Mutational analysis of a minibinder against a DUF3617 family protein

The target is a DUF3617 family protein from unclassified Gammaproteobacteria.

Target sequence: MMKKSLLGATFLLAANLAWADAVITLPTQGFVDPCQSAQGAWSGRGRVTTEIMGMPIDCVYHGEAQVPYIAESGELSMDIQMTKESGFCPEGKSFSVHGTCRNGKLHLEVEDANINGTVSADGRSADLSGTVGVDVLGQYVIANIESMHLRKK

Starting binder sequence: SDQDERLRAFIRSLTPEEKRQALAFYYRVIEKFGLDPDVDYEEIDGMPEDERLFIMFRELIRKYEEAQQ

The two are predicted to dock like this:
């Protein structure tokens, strides 16, 4: 009962404090670019295809990637090791690529590989695809990385 | 040749199961394109498997490339 007057004043103060807290203490919730979690070690598995003598060749590879550093600009490098899991396929290849990752979008444009992909919103998985040069049956051909699913270690 | 050495290296890298897959691939290419590689199968039958596969694929590749011209 005396609570009405006190409640009214408390309500006004609480409303101001609650509003001030909401305004002042509202977190500066930015959307964090998941690319900024790219630094570190990644591993995964992917499917690589090519064609030789008019016949498809379709193989599964284990992939390892090391990202030593990513700039605030999104520029990065990646050291990639691909090893064959099984199949009538090349042994695999190790190479380094350079490019960018911005807004969850990865583009790696270098020498003998062209790789694109997306980094998940939580920054802990990525899906890659692209092209890479490989030797099959003594012929150097361009292979397609159909899907490479990576997880952060 | 450089291509021959790369073909030998590729064959050496295969497991026994993958060599069976390579042989199946060889005959699928022959069937698809009607090729007749210049291979004396009785002559190579006594050779080690890697050498047989090398000769077979070398001649298959040559015939395939001729057919594409």
């Amino acid at each position: 009962m005396m609570k009405k007057s006190l409640l009214g004043a408390t309500f006004l103060l609480a409303a101001n404090l609650a509003w001030a807290d909401a305004v002042i203490t509202l977190p500066t919730q930015g959307f964090v670019d998941p690319c900024q979690s790219a630094q570190g070690a990644w591993s995964g598995r992917g499917r690589v295809t090519t064609e030789i003598m008019g016949m498809p060749i379709d193989c599964v590879y284990h992939g390892e990637a090391q990202v030593p550093y990513i700039a605030e600009s999104g520029e990065l490098s990646m050291d990639i090791q691909m090893t064959k899991e099984s199949g009538f396929c090349p042994e695999g290849k190790s190479f380094s690529v350079h490019g960018t990752c911005r807004n969850g979008k990865l583009h790696l444009e270098v020498e003998d590989a062209n790789i694109n992909g997306t980094v998940s919103a939580d920054g802990r998985s990525a899906d890659l695809s692209g092209t890479v040069g490989v030797d099959v049956l003594g012929q150097y051909v361009i292979a397609n990385i159909e899907s490479m699913h990576l997880r952060k270690k | 040749s450089d291509q021959d050495e790369r073909l030998r290296a590729f064959i050496r890298s295969l497991t026994p199961e993958e060599k069976r897959q390579a042989l199946a691939f060889y005959y699928r290419v022959i069937e698809k394109f009607g090729l007749d590689p210049d291979v004396d199968y009785e002559e190579i039958d006594g050779m080690p498997e890697d050498e047989r596969l090398f000769i077979m694929f070398r001649e298959l590749i040559r015939k395939y490339e001729e057919a594409q011209q």

All structures and effects described here are computed, and none has been confirmed by experiment.

Trial 1. The binder mutations L7I and E18M together have a strongly unfavorable predicted effect on binding. In helix 1, I7 touches target L137 as the leucine does. In helix 2, M18 rests against target G87 and F88 but gives up the glutamate's salt bridge to K84 and hydrogen bond to the G87 backbone. These polar losses are a plausible cause, although the mutations are not separated. The starting design remains the running best.

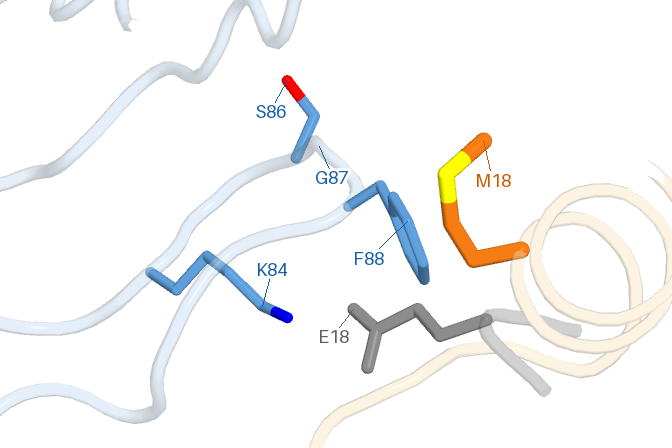
E18M near target K84, S86, G87 and F88, with the old side chain in gray, the new one in orange and target residues in blue. Each close-up shows one of several predicted models, with close polar atoms joined by dashes; the text goes by what most predictions agree on, which may be fewer bonds.

Trial 2. R28M with Y64I is predicted to make the binder engage the target much worse. In the running best, R28 in helix 2 lies against target M55, while Y64 in helix 4 contacts M53 and hydrogen-bonds to the G54 backbone. Isoleucine has no hydroxyl to offer, but the variant yields no reliable bound structure and neither mutation can be singled out. Both are dropped.

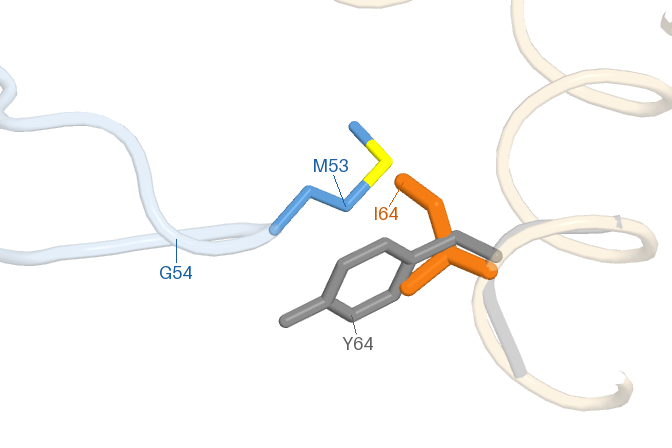
Y64I laid onto the earlier design's pose, near target M53 and G54.

Trial 3. With L7F, predicted affinity decreases relative to the running best. The phenylalanine still meets target L137, but the neighboring binder residue R6 loses its salt bridge to target D135 and its contacts with G138. The larger ring may shift this end of helix 1. Leucine is retained.

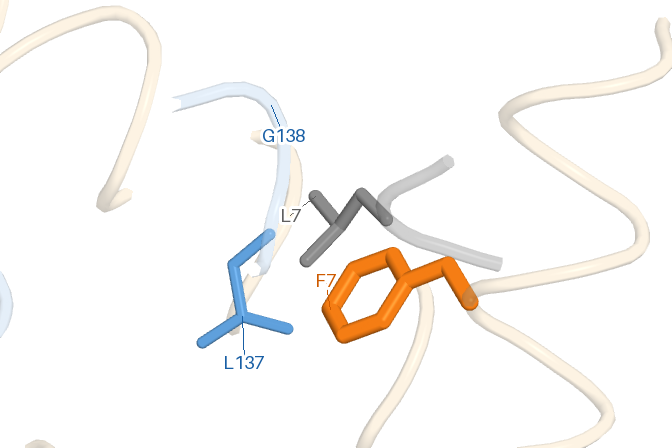
L7F beside target L137 and G138.

Trial 4. The predicted effect of E65D is about neutral for binding. E65, in helix 4, only grazes target Q139, and the shorter aspartate makes no consistent contact, so there appears to be little to lose. The mutation is not adopted.

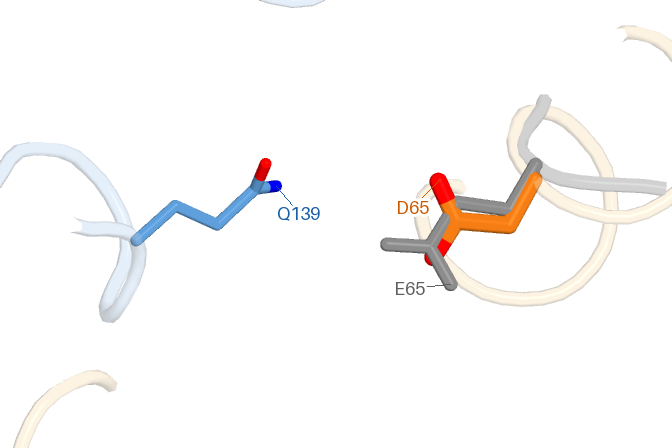
E65D near target Q139.

Trial 5. R28G makes the binder bind better in the prediction. The arginine lies against target M55, whereas glycine hardly reaches it. The contacts do not explain the gain, though a long, charged side chain may be a poor partner for this nonpolar residue. The variant becomes the running best.

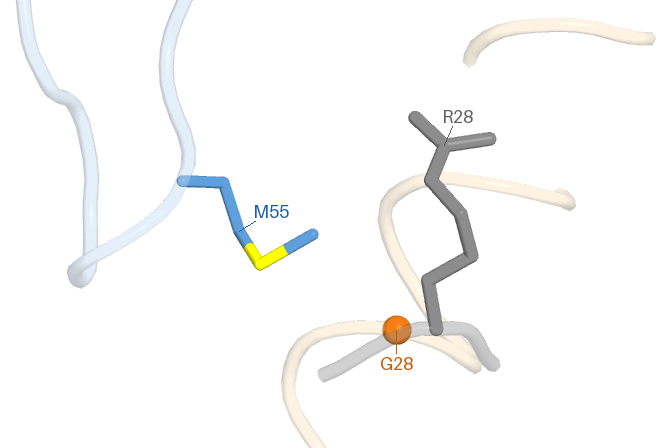
R28G beside target M55.

Trial 6. Variant F57L shows an increase in predicted affinity over the running best. Binder F57, in helix 4, touches target F88, while the leucine has no stable target contact. Elsewhere, binder F25 gains contact with target L137, S13 with E91, and K32 with G54. The smaller side chain may let the surrounding surface settle more closely. F57L is carried forward alongside R28G.

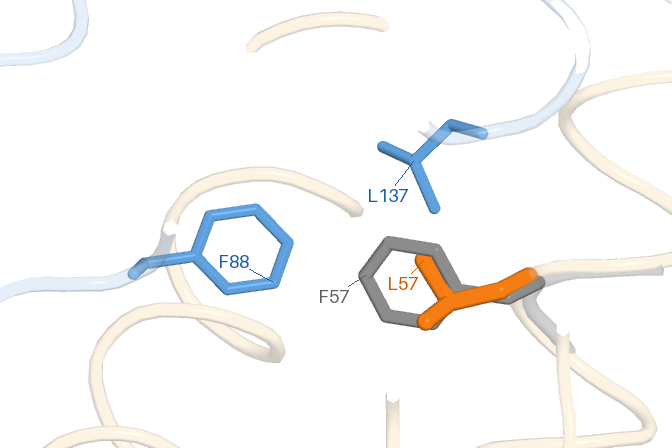
F57L near target F88 and L137.

Trial 7. For E18F, the computed effect on binding is strongly unfavorable. Phenylalanine can supply neither the salt bridge to target K84 nor the hydrogen bond to the G87 backbone, and the model finds no dependable placement for the binder. This single mutation supports the suspicion about position 18 raised in trial 1, and it is discarded.

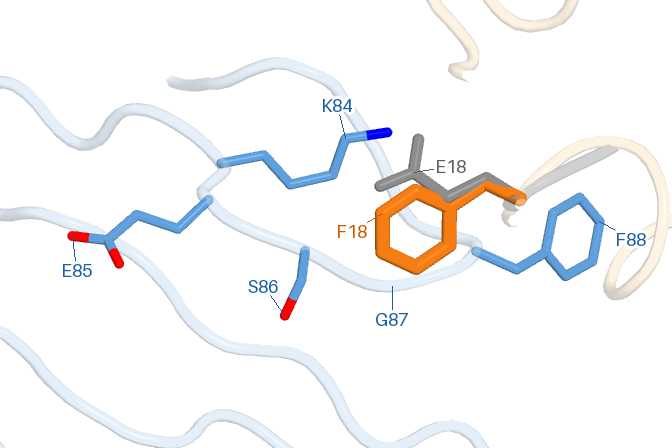
E18F laid onto the earlier design's pose, near target K84, E85, S86, G87 and F88.

Trial 8. E18W is expected to make the binder bind much worse. The tryptophan lies across target S86, G87 and F88 in place of the glutamate's polar bonds, and binder Q21 loses its hydrogen bond to the F88 backbone. Added packing here, and new contacts from binder R6 and L7, apparently cannot compensate. E18 stays.

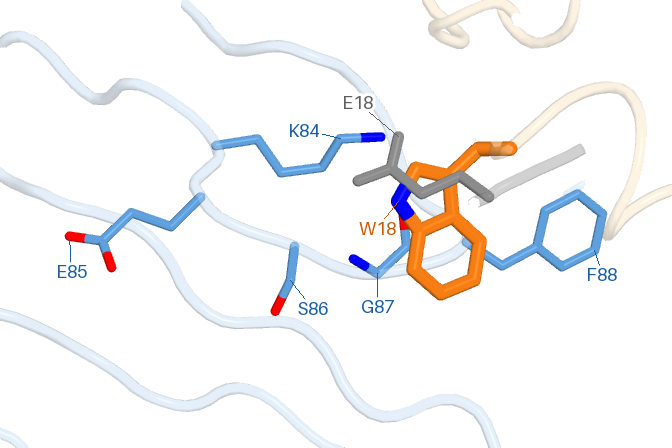
E18W beside target K84, E85, S86, G87 and F88.

Trial 9. With F10A, modelled affinity falls far below that of the running best. The F10 ring, in helix 1, covers a nonpolar patch formed by target F88, C89, P90 and L137. A methyl group cannot span that surface, which probably explains why no credible complex emerges. The mutation is rejected.

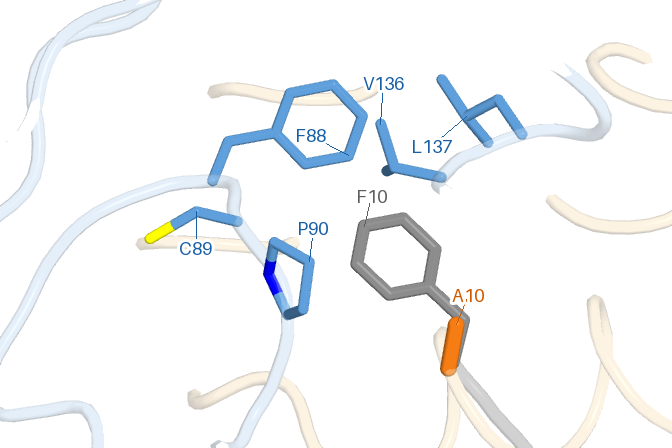
F10A laid onto the earlier design's pose, near target F88, C89, P90, V136 and L137.

Trial 10. G28W has an unfavorable predicted effect on binding. Tryptophan reaches target G54 and M55, but three other helix 2 contacts disappear: Q21 with the target F88 backbone, V29 with M55, and F25 with target I57. Together with trial 5, this suggests that bulk at position 28 hinders the seating of the helix. Glycine is kept.

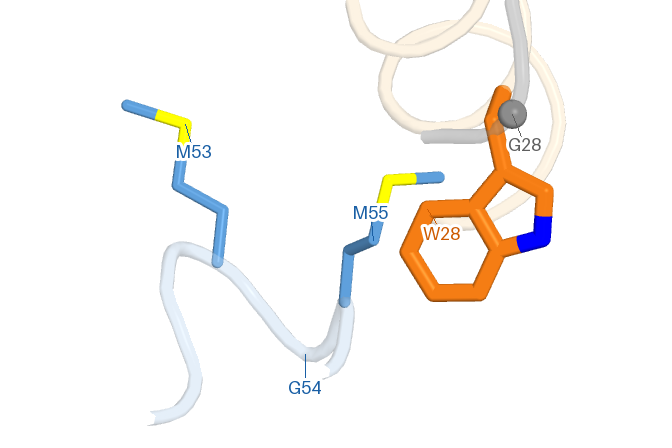
G28W beside target M53, G54 and M55.

Trial 11. Combining F10M and E18N is predicted to make the binder bind far worse. Methionine replaces the flat ring on the target F88–P90 patch with a flexible chain, and asparagine is shorter than glutamate and has no charge to pair with target K84. The binding geometry becomes uncertain, and either mutation could be responsible. Neither is kept.

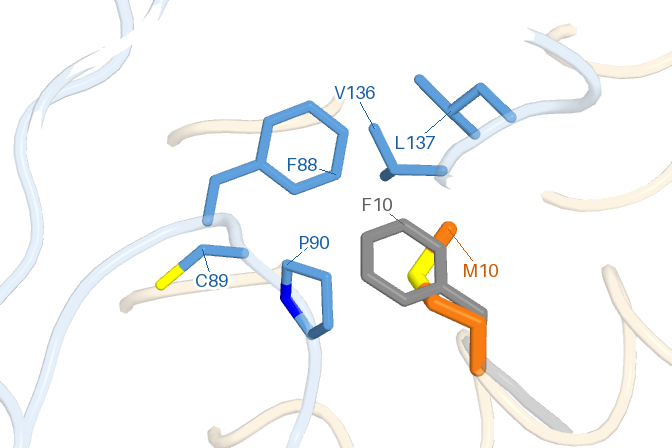
F10M laid onto the earlier design's pose, near target F88, C89, P90, V136 and L137.

Trial 12. For the pair F25D and E65L, predicted affinity drops sharply relative to the running best, with no trustworthy bound structure. F25, in helix 2, sits among target I52, M53, M55, I57, F88 and L137, while E65 at this stage hydrogen-bonds to target Q139. Placing a carboxylate in the hydrophobic cluster is the likelier problem, although the trial does not isolate it. Both mutations are set aside.

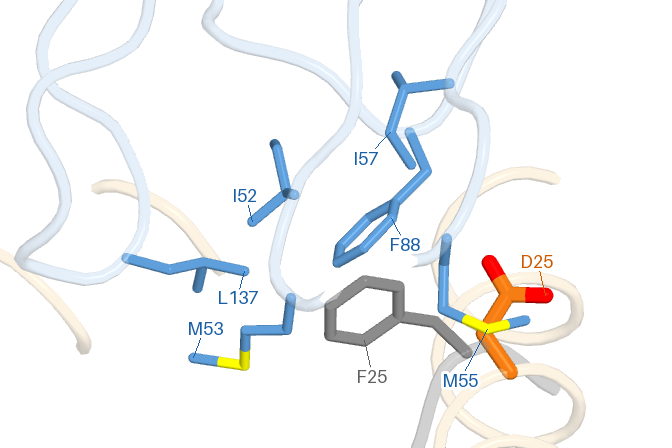
F25D laid onto the earlier design's pose, near target I52, M53, M55, I57, F88 and L137.

Trial 13. F10Y with K32R has a strongly unfavorable computed effect on binding. Y10 keeps contact with target F88 and L137 but loses C89 and P90, perhaps because its hydroxyl fits poorly there. In helix 2, R32 still touches target G54 but lacks the lysine's hydrogen bond to that backbone. Both conservative mutations thus remove interactions, and their shares of the loss are unknown. The running best is unchanged.

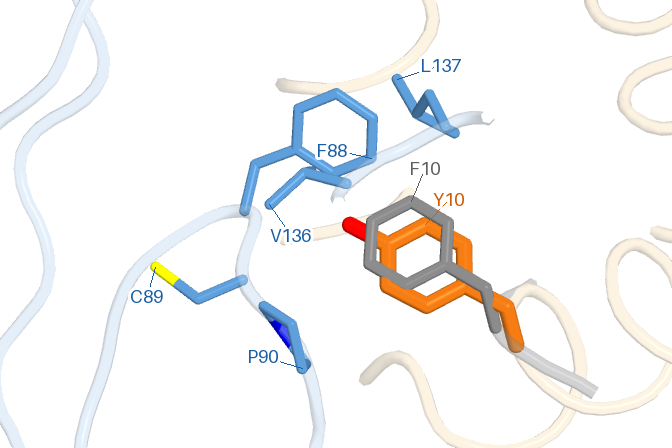
F10Y beside target F88, C89, P90, V136 and L137.

Trial 14. L7S and F25Y together make the binder bind much worse in the model, which cannot place it with confidence. L7 only brushes target L137 in the running best, whereas F25 is central to the hydrophobic cluster. A hydroxyl in that cluster may be costly, but serine could also weaken the packing of helix 1. The pair is not adopted.

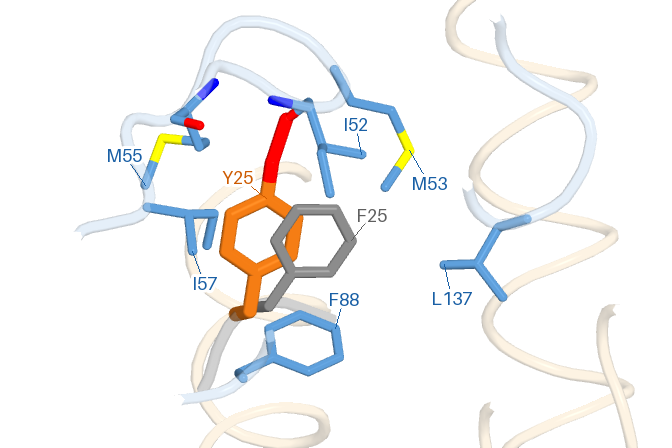
F25Y near target I52, M53, M55, I57, F88 and L137.

Trial 15. The variant carrying Y27D and F33H has higher predicted affinity than the running best. Position 27, in helix 2, makes no lasting target contact with either side chain. Binder F33 rests on target M53 and G54, whereas H33 keeps the M53 contact and adds a hydrogen bond to its backbone; K32 meanwhile loses its hydrogen bond to target G54. A ring with polar atoms plausibly suits this loop, but the gain can be credited only to the pair. Both mutations enter the running best.

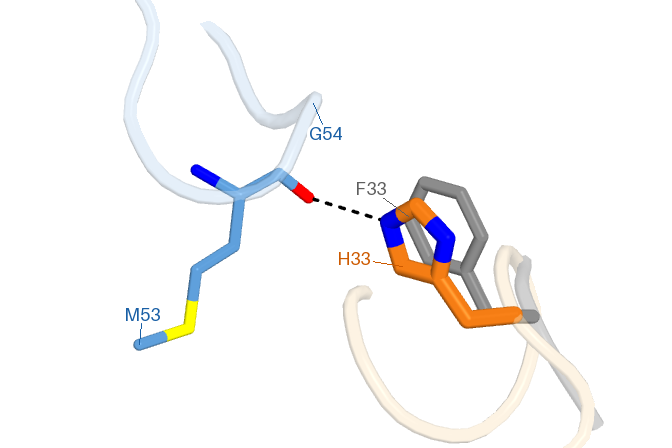
F33H beside target M53 and G54.

Trial 16. The predicted effect of F25L is strongly unfavorable for binding. Leucine retains target M55 and F88 but no longer reaches I52, M53, I57 or L137, and binder H33 also loses its packing against M53. Hydrophobicity alone appears insufficient at a site that the phenylalanine ring fills more fully. F25 is retained.

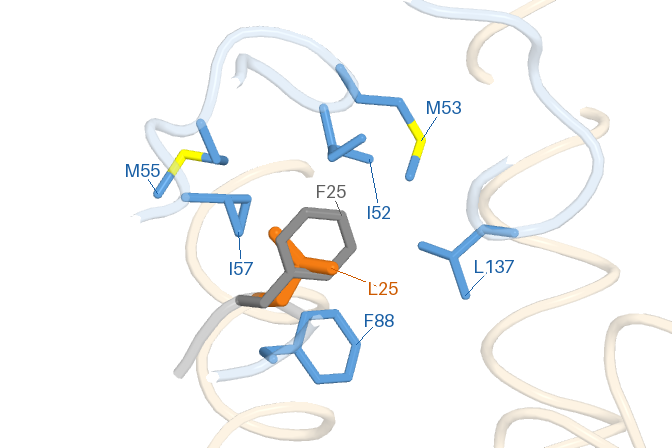
F25L beside target I52, M53, M55, I57, F88 and L137.

Trial 17. L14M is predicted to make the binder bind far worse. L14, in the loop between helices 1 and 2, rests against target F88, and with methionine no convincing complex forms. That contact alone does not explain so large a loss, although branched leucine may also brace the loop. The mutation is dropped.

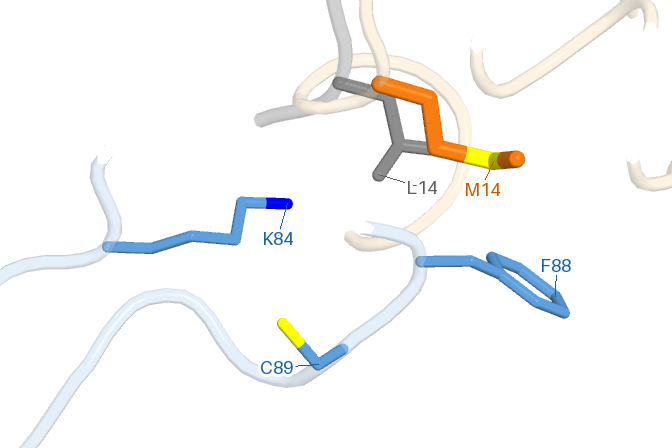
L14M laid out near target K84, F88 and C89.

Trial 18. With Q21M, predicted affinity roughly matches that of the running best. The glutamine, in helix 2, hydrogen-bonds to the target F88 backbone, while methionine instead lies against G87 and F88. The nonpolar contact seems to offset the lost bond. Q21 stays in place.

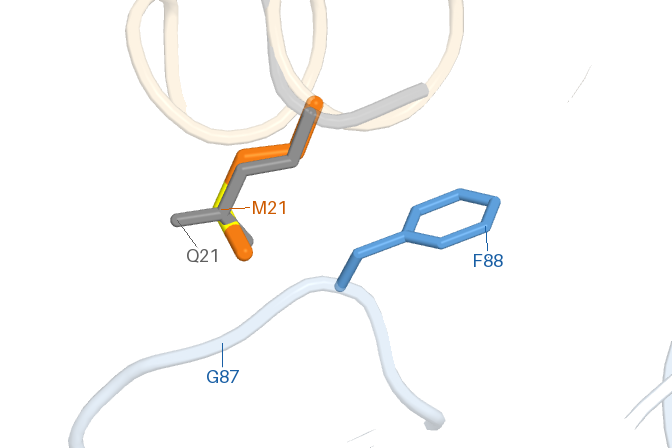
Q21M beside target G87 and F88.

Trial 19. E18W, now on the background containing D27 and H33, has a strongly unfavorable predicted effect on binding. It removes the side chain that bonds to target K84 and G87, as in trial 8, and this time no reliable bound arrangement is found. The mutation is rejected.

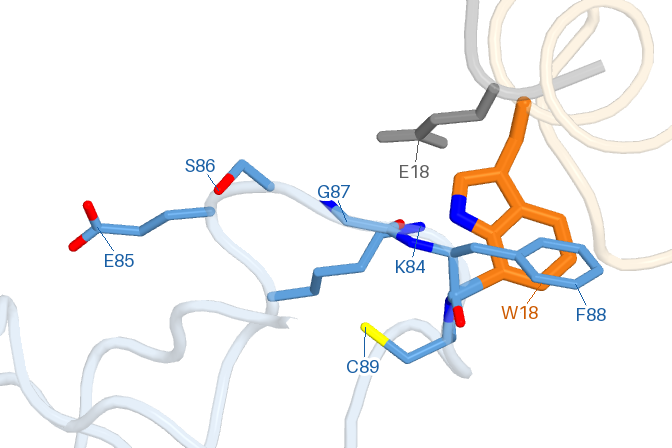
E18W near target K84, E85, S86, G87, F88 and C89.

The best design overall is that of trial 15, carrying Y27D, R28G, F33H and F57L. Its interface is modelled with confidence, and it is predicted to bind far better than the starting design.

Final binder sequence: SDQDERLRAFIRSLTPEEKRQALAFYDGVIEKHGLDPDVDYEEIDGMPEDERLFIMLRELIRKYEEAQQ

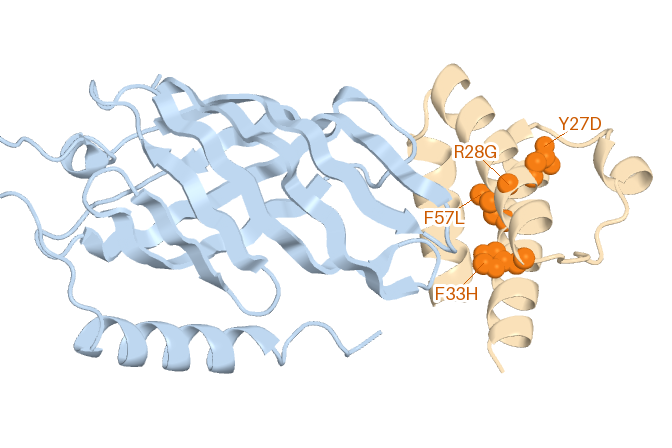
The whole final complex, with the target in pale blue, the binder in pale orange and side chains that differ from the start as orange spheres.

The predictions favor a binder that covers the target's nonpolar surface closely and anchors it with a charge pair. They favor phenylalanine at binder position 25, among target I52, M53, M55, I57, F88 and L137, and at position 10, over F88, C89, P90 and L137. Leucine at 14 supports the contact with target F88, and glutamate at 18 pairs with target K84 and bonds to the G87 backbone. Every variant altering one of these four positions fares far worse, so the main things to avoid are shrinking either ring or making it polar, replacing L14 with methionine, and trading the E18 charge for nonpolar bulk.

Around this core, the predictions favor less bulk, with glycine over arginine or tryptophan at binder position 28 and leucine over phenylalanine at 57 and 7. Histidine at 33, bonding to the target M53 backbone, is favored in combination with D27. Binder V29, L60, I61 and Y64 complete the packing around target M53, although none is tested alone. Position 21 tolerates glutamine or methionine, and position 65 either acidic residue.